Design review of a minibinder against a DUF2750 domain-containing protein

The site on this DUF2750 domain-containing protein from Chitinophagaceae posed a mixed chemical problem. Aromatic and aliphatic side chains lay among many carboxylates and stretches of loop, so a binder had to cover hydrophobic surface without leaving buried polar groups unpaired.

The target sequence was: MRITEKEIENVLKLDPFERYKYLIKRVADTQVMYALKLGSEWAIADIDENKVFSIWSAREFALLNATGVWETYDAVEINLDFFEKAIMPLLESNGFLLNVFSINNRSGFVVELDEFIRDLNDELRNYE

The starting design, a helical minibinder of 93 residues, was: SEEERKFEEIAKEILVELFEEVVKEVLEEGKDYEEDEIFDVAALRAKKRLLEKLLEIEGNPSLRSKLKAAIQRVAMRYPGDLYKILREVLAAQ

The two are predicted to dock like this:
């Protein structure tokens, strides 16, 4: 999937809840999301004493956030099967929350895994 | 359903009140947060507090998942209202 520079500009102006809704729609449509990884280590951040796993709707958005301590991280595509089989167990076993669509060292919308799965499944029903 | 709509209206009012309270608490902690970070922390805490209040009132822990989903739908539906409150509290500082 390719997104235009204009779409990038418009999405980056949205507040965190609006970016979350955008991500849900894009992931339901494309069946993939993106995260940052270096070797075997996923990009993990801290918000309010919680560890969070960051995700984005497109490679371009993930790469925009490969800054600071994540400067050497690569954007990795996560399809829904890999998310279910590898990422969900990782989040559950570590008690990580999802940080959805952070931008430029600002947090995204933080949700629990079960909340994210419920919202994604609700949107996926639109494609059945 | 009509019951879900009534619940969402009540939950929205309580969530807005909790969010305002939590924003003030976050500001009192003195951490150097940006506006979006204050929003995320306050929204996360306010949703948790609303959930705990509703579970206490209902007295039925099996409703936890259903209530979490309902609170999330309310939060997703009214982000502008929450951002307006955040900006009002920040302007009052």
């Amino acid at each position: 999937m390719r997104i235009t520079e204009k779409e990038i500009e418009n999405v980056l102006k949205l507040d965190p809840f609006e970016r979350y809704k955008y991500l849900i729609k894009r992931v339901a449509d494309t069946q993939v999301m993106y995260a940052l990884k270096l070797g075997s280590e996923w990009a993990i951040a801290d918000i309010d004493e919680n560890k969070v796993f960051s995700i984005w709707s497109a490679r371009e958005f993930a790469l925009l956030n490969a800054t600071g301590v994540w400067e050497t991280y690569d954007a990795v595509e996560i399809n829904l099967d890999f998310f279910e089989k590898a990422i969900m167990p990782l989040l559950e076993s570590n008690g990580f929350l999802l940080n959805v669509f952070s931008i430029n060292n600002r947090s995204g919308f933080v949700v629990e895994l079960d909340e994210f799965i419920r919202d994604l499944n609700d949107e996926l029903r639109n494609y059945e | 359903s009509e019951e879900e709509r009534k619940f969402e209206e009540i939950a929205k009012e309580i969530l807005v009140e909790l969010f305002e309270e939590v924003v003030k608490e976050v500001l009192e902690e003195g951490k150097d947060y940006e506006e979006d970070e204050i929003f995320d922390v306050a929204a996360l805490r306010a949703k948790k507090r609303l959930l705990e209040k509703l579970l206490e009132i209902e007295g039925n822990p099996s409703l936890r998942s259903k209530l979490k989903a309902a609170i999330q739908r309310v939060a997703m539906r009214y982000p502008g209202d929450l951002y307006k409150i955040l900006r009002e509290v920040l302007a009052a500082q």

Every structure and binding outcome here came from computation rather than experiment. Each candidate was made from, and compared with, the best design up to that point, called the reference. Residues belong to the binder unless identified as the target's.

The first candidate carried Met76→Ile in helix 3. The starting design had no reliable placement on the target, so its residues had no assignable partners. According to the prediction, the variant bound worse than the reference. It was no easier to place, which left the loss unexplained.

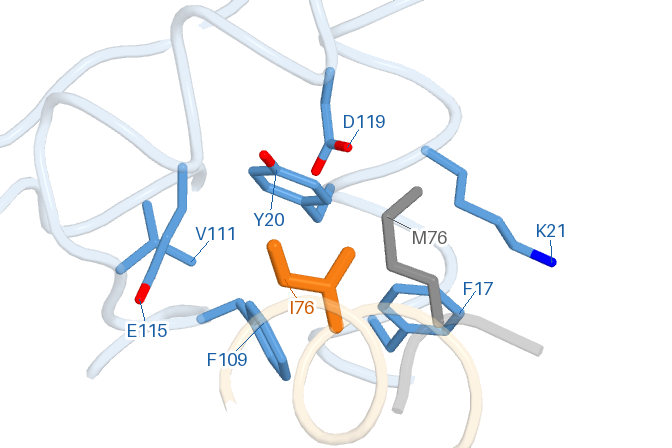
Met76→Ile is shown with the old side chain gray, the new one orange, and target Phe17, Tyr20, Lys21, Phe109, Val111, Glu115 and Asp119 blue. Only one of the repeated predictions is pictured each time, with dashes for its possible hydrogen bonds; a bond that most other predictions lack is treated as absent in the text.

The binder was next changed by Glu37→Leu/Tyr83→His, in helices 2 and 3, where the original contacts were unknown. What followed was impaired predicted binding. No dependable complex emerged, and neither edit could be singled out.

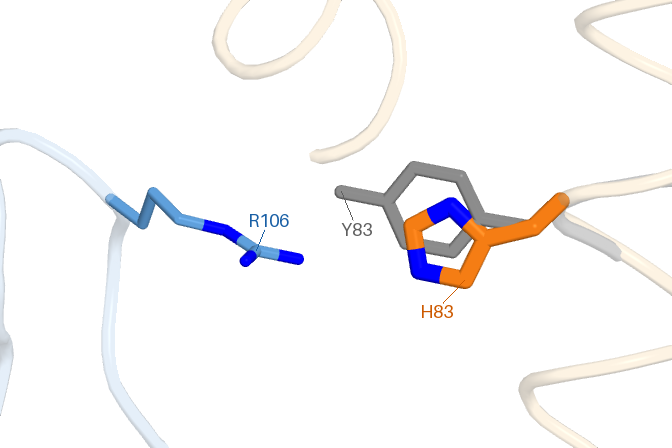
Tyr83→His is shown near target Arg106, with the old binder laid onto the new pose.

Asp36→Asn/Tyr83→Asn put amides into the same helices, again at positions without known partners. When the pair was introduced, modelled binding weakened. The docking remained too uncertain to suggest why.

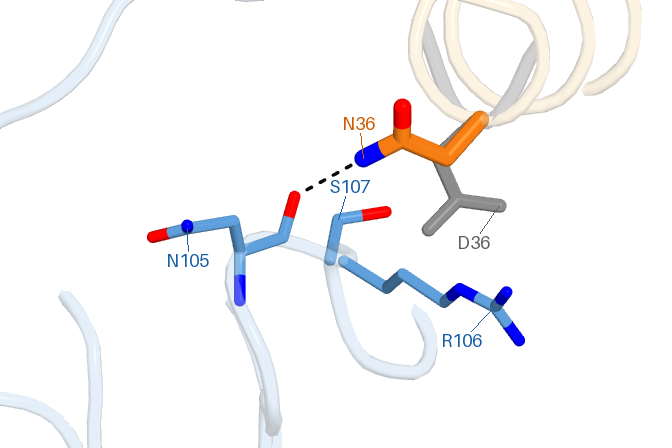
Asp36→Asn is shown with target Asn105, Arg106 and Ser107, the old binder overlaid on the new pose.

Lys68→Leu replaced a helix 3 lysine whose contacts were undefined. The edit seemed unfavorable to computed binding. Losing a positive charge might have mattered against an acidic target, but there was no trustworthy geometry to support that idea.

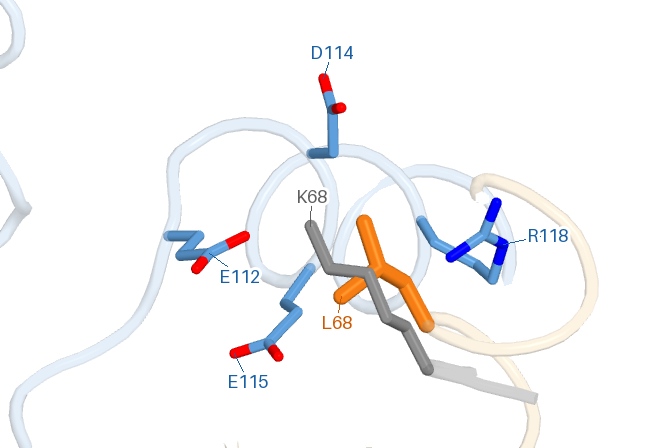
Lys68→Leu is shown with target Glu112, Asp114, Glu115 and Arg118.

Leu44→Phe/Ser65→Phe placed aromatic rings in helices 2 and 3, where no partners had been established. For predicted binding, the pair was detrimental. The added hydrophobic surface did not settle the binder onto a site.

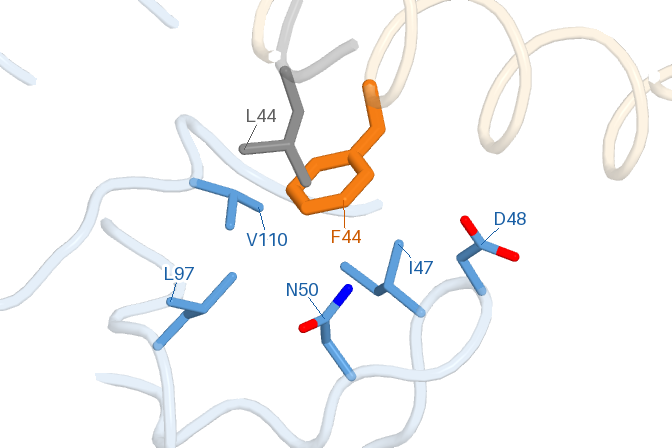
Leu44→Phe is shown with target Ile47, Asp48, Asn50, Leu97 and Val110.

Asp36→Leu removed a helix 2 carboxylate of unknown role. The variant was predicted to bind worse than the reference. Its placement stayed unresolved, so contacts offered no explanation.

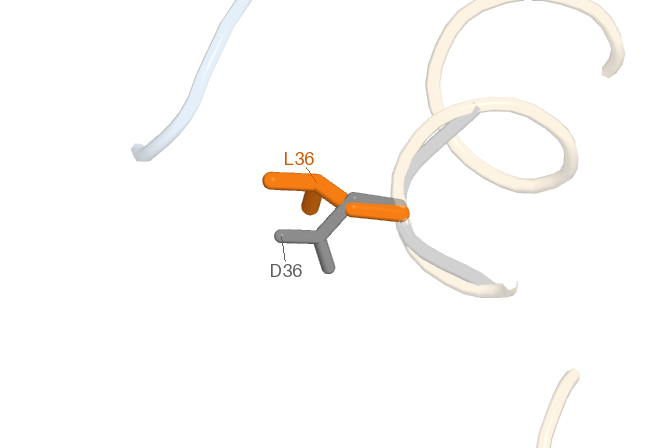
Asp36→Leu is shown with the old binder laid onto the new pose and no target residue close enough to draw.

Asp36→Glu/Phe39→Tyr lengthened an acid and added a hydroxyl in helix 2, still without a known interface. Computed binding was impaired. This candidate also lacked a credible orientation, and the starting design remained the reference.

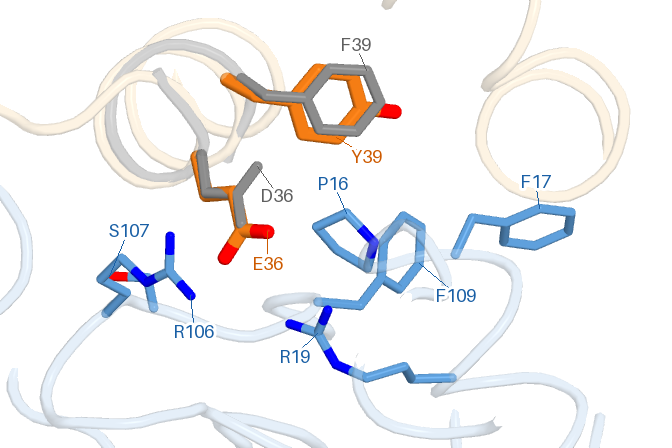
Asp36→Glu/Phe39→Tyr is shown with target Pro16, Phe17, Arg19, Arg106, Ser107 and Phe109.

Glu56→Lys reversed a charge in helix 2, at a residue with no assigned partner. When it was introduced, predicted binding improved, and the candidate became the reference. The binder now had an interpretable pose, although Lys56 itself made no persistent contact with the target. The likely reason was reduced long-range repulsion from an acidic surface.

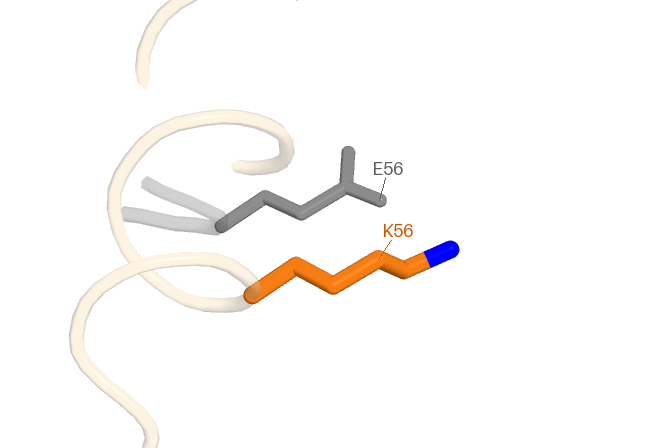
Glu56→Lys is shown with no target residue near enough to draw.

Tyr83→Phe removed the hydroxyl from a helix 3 ring that rested against target Asp15 and Pro16. The edit seemed inconsequential for modelled binding and was not kept. Phe83 retained only target Pro16, while Met76 gained target Val111. Salt bridges from Lys47 and Lys68 to target Glu115 and Asp114, respectively, disappeared, as did Ala69's contact with target Arg118. The hydroxyl appeared dispensable in this setting.

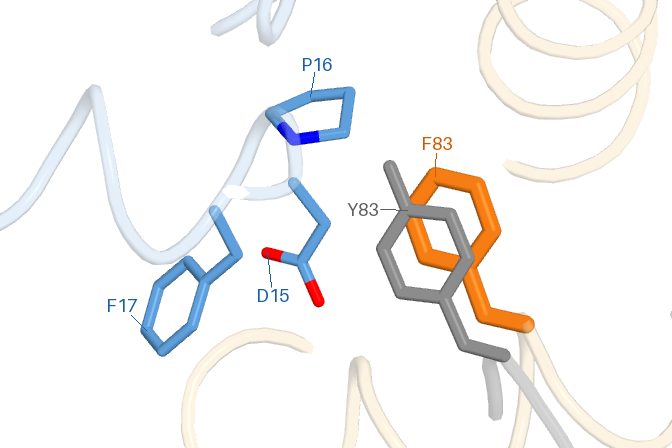
Tyr83→Phe is shown with target Asp15, Pro16 and Phe17.

Arg45→Tyr replaced a helix 2 arginine that formed a salt bridge with target Asp48. For predicted binding, it was severely detrimental and was discarded. The binder could no longer be placed reliably, suggesting that this charge pair was an anchor for which a neutral ring could not substitute.

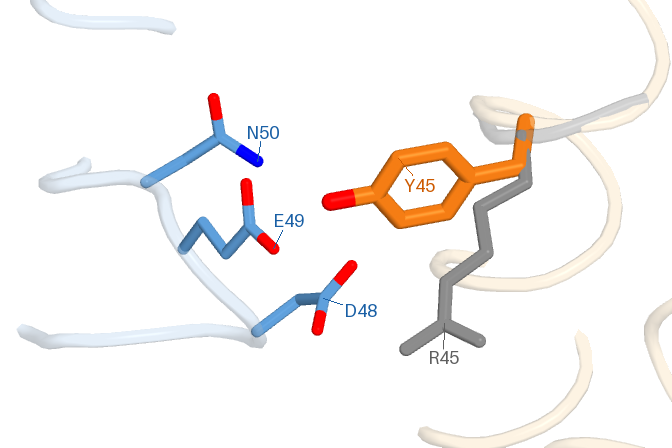
Arg45→Tyr is shown with target Asp48, Glu49 and Asn50, the variant laid onto the earlier design's pose.

Asp40→Asn/Gly80→Tyr altered helices 2 and 3. Asp40 had hydrogen-bonded to target Ser107 and the backbone of target Val110, against which it also lay, while Gly80 had no stable partner. According to the prediction, this candidate bound far better, and both edits were carried forward.

Asn40 kept the aspartate's contacts and added a hydrogen bond to the backbone of target Gly108, plausibly because an amide can donate as well as accept. Tyr80 covered target Phe17 and Glu18 and hydrogen-bonded to the latter. Gln72 engaged target Glu112 and Met76 reached target Val111, while the Lys47, Lys68 and Ala69 contacts lost with Phe83 were lost here too. Either edit, or both, could have driven the gain.

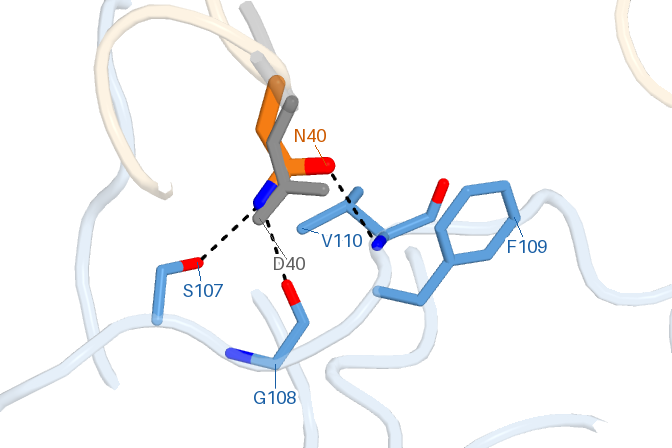
Asp40→Asn is shown with target Ser107, Gly108, Phe109 and Val110.

The binder was then changed by Glu34→Phe/Lys68→Ile. Glu34, in a loop, had lain against target Arg106 and hydrogen-bonded to the backbone of target Ser107, and Lys68 had formed a salt bridge with target Glu112. A large predicted impairment followed, and the pair was dropped. Phe34 still met the arginine but lost the hydrogen bond, Ile68 found no lasting partner, and Asp36 and Gln72 lost some packing. The missing polar interactions probably mattered, though the cost could not be divided between the edits.

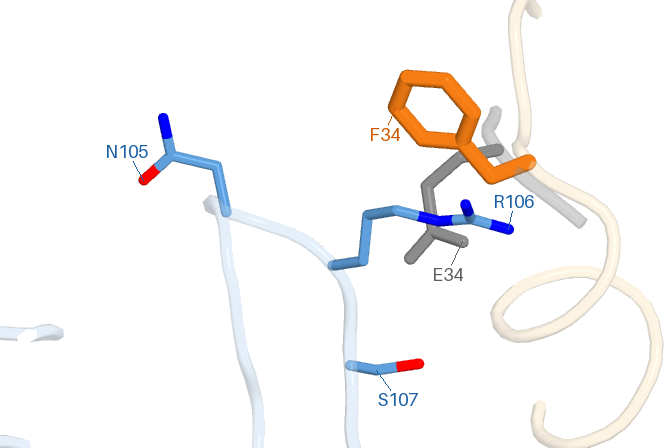
Glu34→Phe is shown with target Asn105, Arg106 and Ser107.

Met76→Ile was tried again, now with the methionine nestled among target Tyr20, Phe109, Val111 and Glu115. With this edit, modelled binding weakened greatly, so methionine stayed. Ile76 touched only target Phe17 and Phe109, and Gln72 stopped packing against target Glu112. A shorter side chain branched next to the backbone may have fitted this helical position poorly.

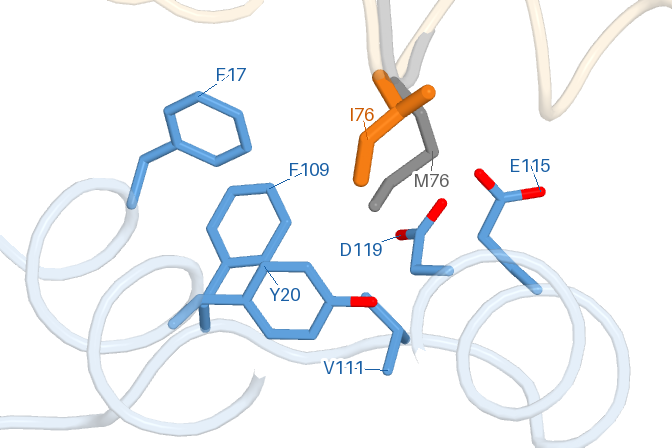
Met76→Ile is shown with target Phe17, Tyr20, Phe109, Val111, Glu115 and Asp119.

Glu37→Asp/Arg73→Ala shortened a helix 2 acid that grazed target Ser107 and removed a helix 3 positive charge close to target Arg118. The pair seemed unfavorable to computed binding and was set aside. Asp37 hydrogen-bonded to target Ser107, including its backbone, but Glu34 and Asp36 lost their contacts with that serine. Ala73 only brushed target Glu115 and Arg118. The new bonds may merely have displaced useful ones, or the arginine may have contributed despite its charge.

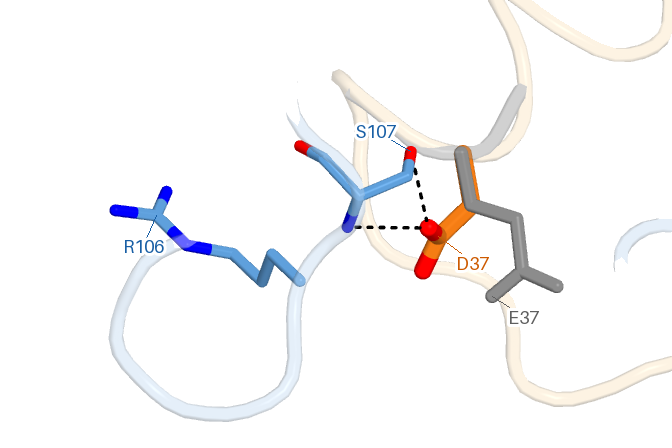
Glu37→Asp is shown with target Arg106 and Ser107.

Pro79→Val replaced a helix 3 proline that leaned on target Phe17. For predicted binding, the edit was beneficial, and it joined the reference. Val79 reached both target Phe17 and Phe109. Lys47 regained its salt bridge to target Glu115, and Gln72 hydrogen-bonded to target Asp114 and Arg118, although some packing by Gln72, Met76 and Tyr80 was lost. Fuller coverage of the aromatic patch and a more regular helix were both plausible causes.

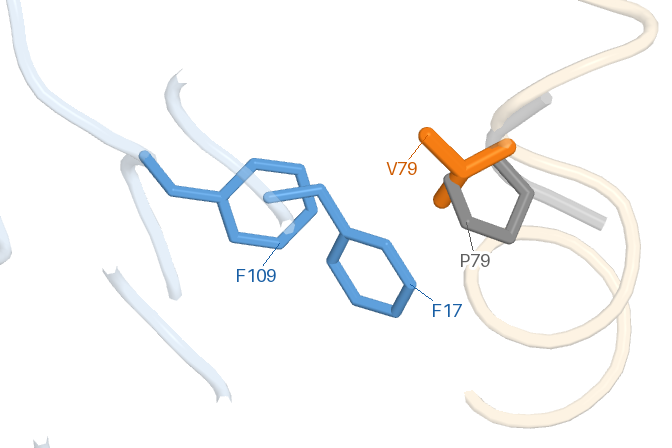
Pro79→Val is shown with target Phe17 and Phe109.

Lys31→Asp reversed the charge of a loop residue in glancing contact with target Asp48. The variant was predicted to bind about as well as the reference and was not adopted. Asp31 had no consistent partner, suggesting that the position was too peripheral to matter much.

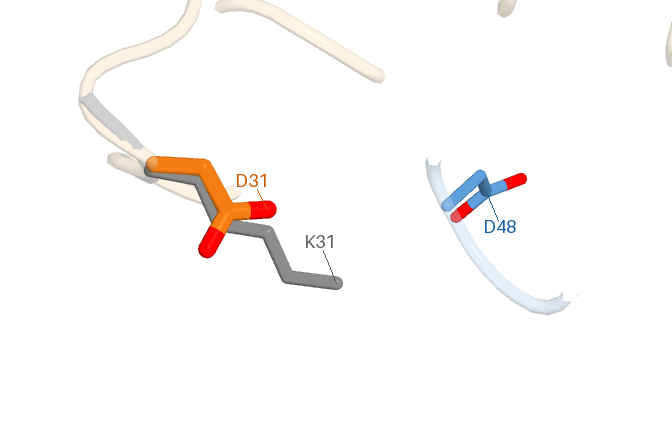
Lys31→Asp is shown with target Asp48.

Glu34→Asp/Lys68→Met changed residues that formed salt bridges with target Arg106 and Glu112, respectively, with Glu34 also bonding to the backbone of target Ser107. Impaired computed binding followed, and the reference stood. Asp34 kept its salt bridge but lost the backbone bond, perhaps for lack of reach, and Met68 merely lay against target Glu112. Leu44 gained target Val110, while Asp36, Lys47 and Gln72 lost contacts. Reduced polar pairing at either edited position could have explained the result.

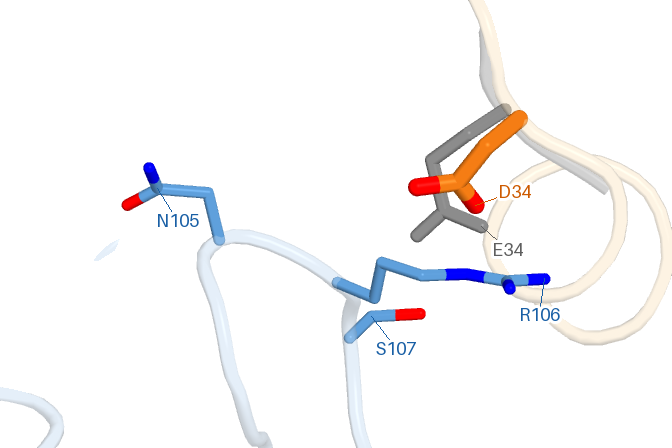
Glu34→Asp is shown with target Asn105, Arg106 and Ser107.

Met76→Leu replaced a methionine that by then sat against target Phe17 and Tyr20. When it was introduced, predicted binding stayed about the same, and methionine was retained. Leu76 touched target Phe17 and Phe109, just as isoleucine had, so contacts alone did not explain their different outcomes. Leucine's more distant branch point may have suited the helix better, although the reference had also changed in between.

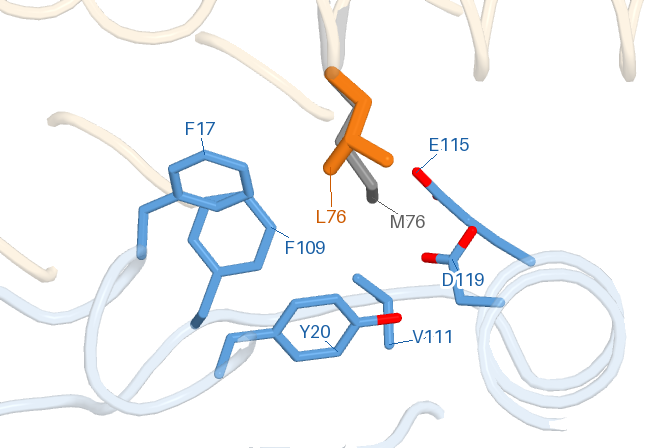
Met76→Leu is shown with target Phe17, Tyr20, Phe109, Val111, Glu115 and Asp119.

Lys68→Asn exchanged the lysine paired with target Glu112 for a neutral amide. It seemed to make little difference to modelled binding and was not kept. Asn68 hydrogen-bonded to the same glutamate. Leu44, Gln72 and Arg73 gained packing, while the Lys47 salt bridge and Gln72's bonds to target Asp114 and Arg118 were lost. A polar partner appeared sufficient here, consistent with the poorer predictions for every candidate that made position 68 hydrophobic.

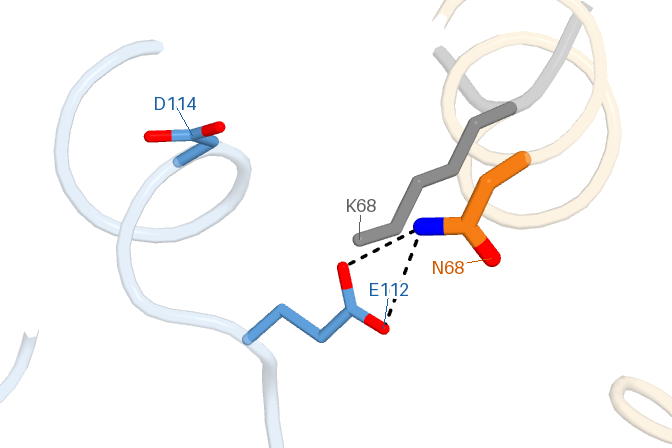
Lys68→Asn is shown with target Glu112 and Asp114.

The best design overall carried Asp40→Asn/Glu56→Lys/Pro79→Val/Gly80→Tyr. It had a confidently modelled interface and was predicted to bind far better than the start.

Its sequence was: SEEERKFEEIAKEILVELFEEVVKEVLEEGKDYEEDEIFNVAALRAKKRLLEKLLKIEGNPSLRSKLKAAIQRVAMRYVYDLYKILREVLAAQ

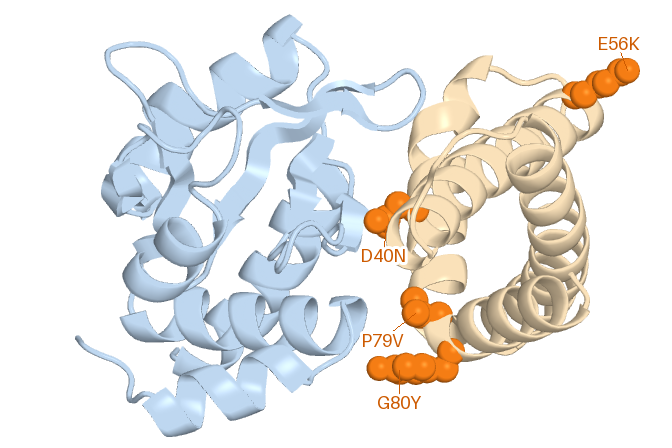
The whole final complex is shown with the target pale blue, the binder pale orange and the side chains that differ from the start as orange spheres.

The predictions favored a binder that matched the target's polar groups along helix 2 and the preceding loop. That meant Arg45 against target Asp48, a glutamate at 34 reaching target Arg106 and Ser107, and an amide at 40 bonding to the target backbone at Gly108 and Val110. Phe39 and Leu44 supplied hydrophobic contact with target Phe109 and Leu97. On helix 3, the favored arrangement covered the aromatic patch around target Phe17 with methionine or leucine at 76, valine at 79, tyrosine at 80 and an aromatic ring at 83. Positions 34, 40 and 80 were only edited in pairs, so their individual roles remained inferences.

The predictions also favored lysine or asparagine at 68 facing target Glu112, and lysine over glutamate at 56, outside the contact surface. They argued against trading Arg45 for a neutral ring, placing isoleucine at 76, keeping proline at 79, and putting hydrophobic side chains where the binder's polar groups met the target's charges.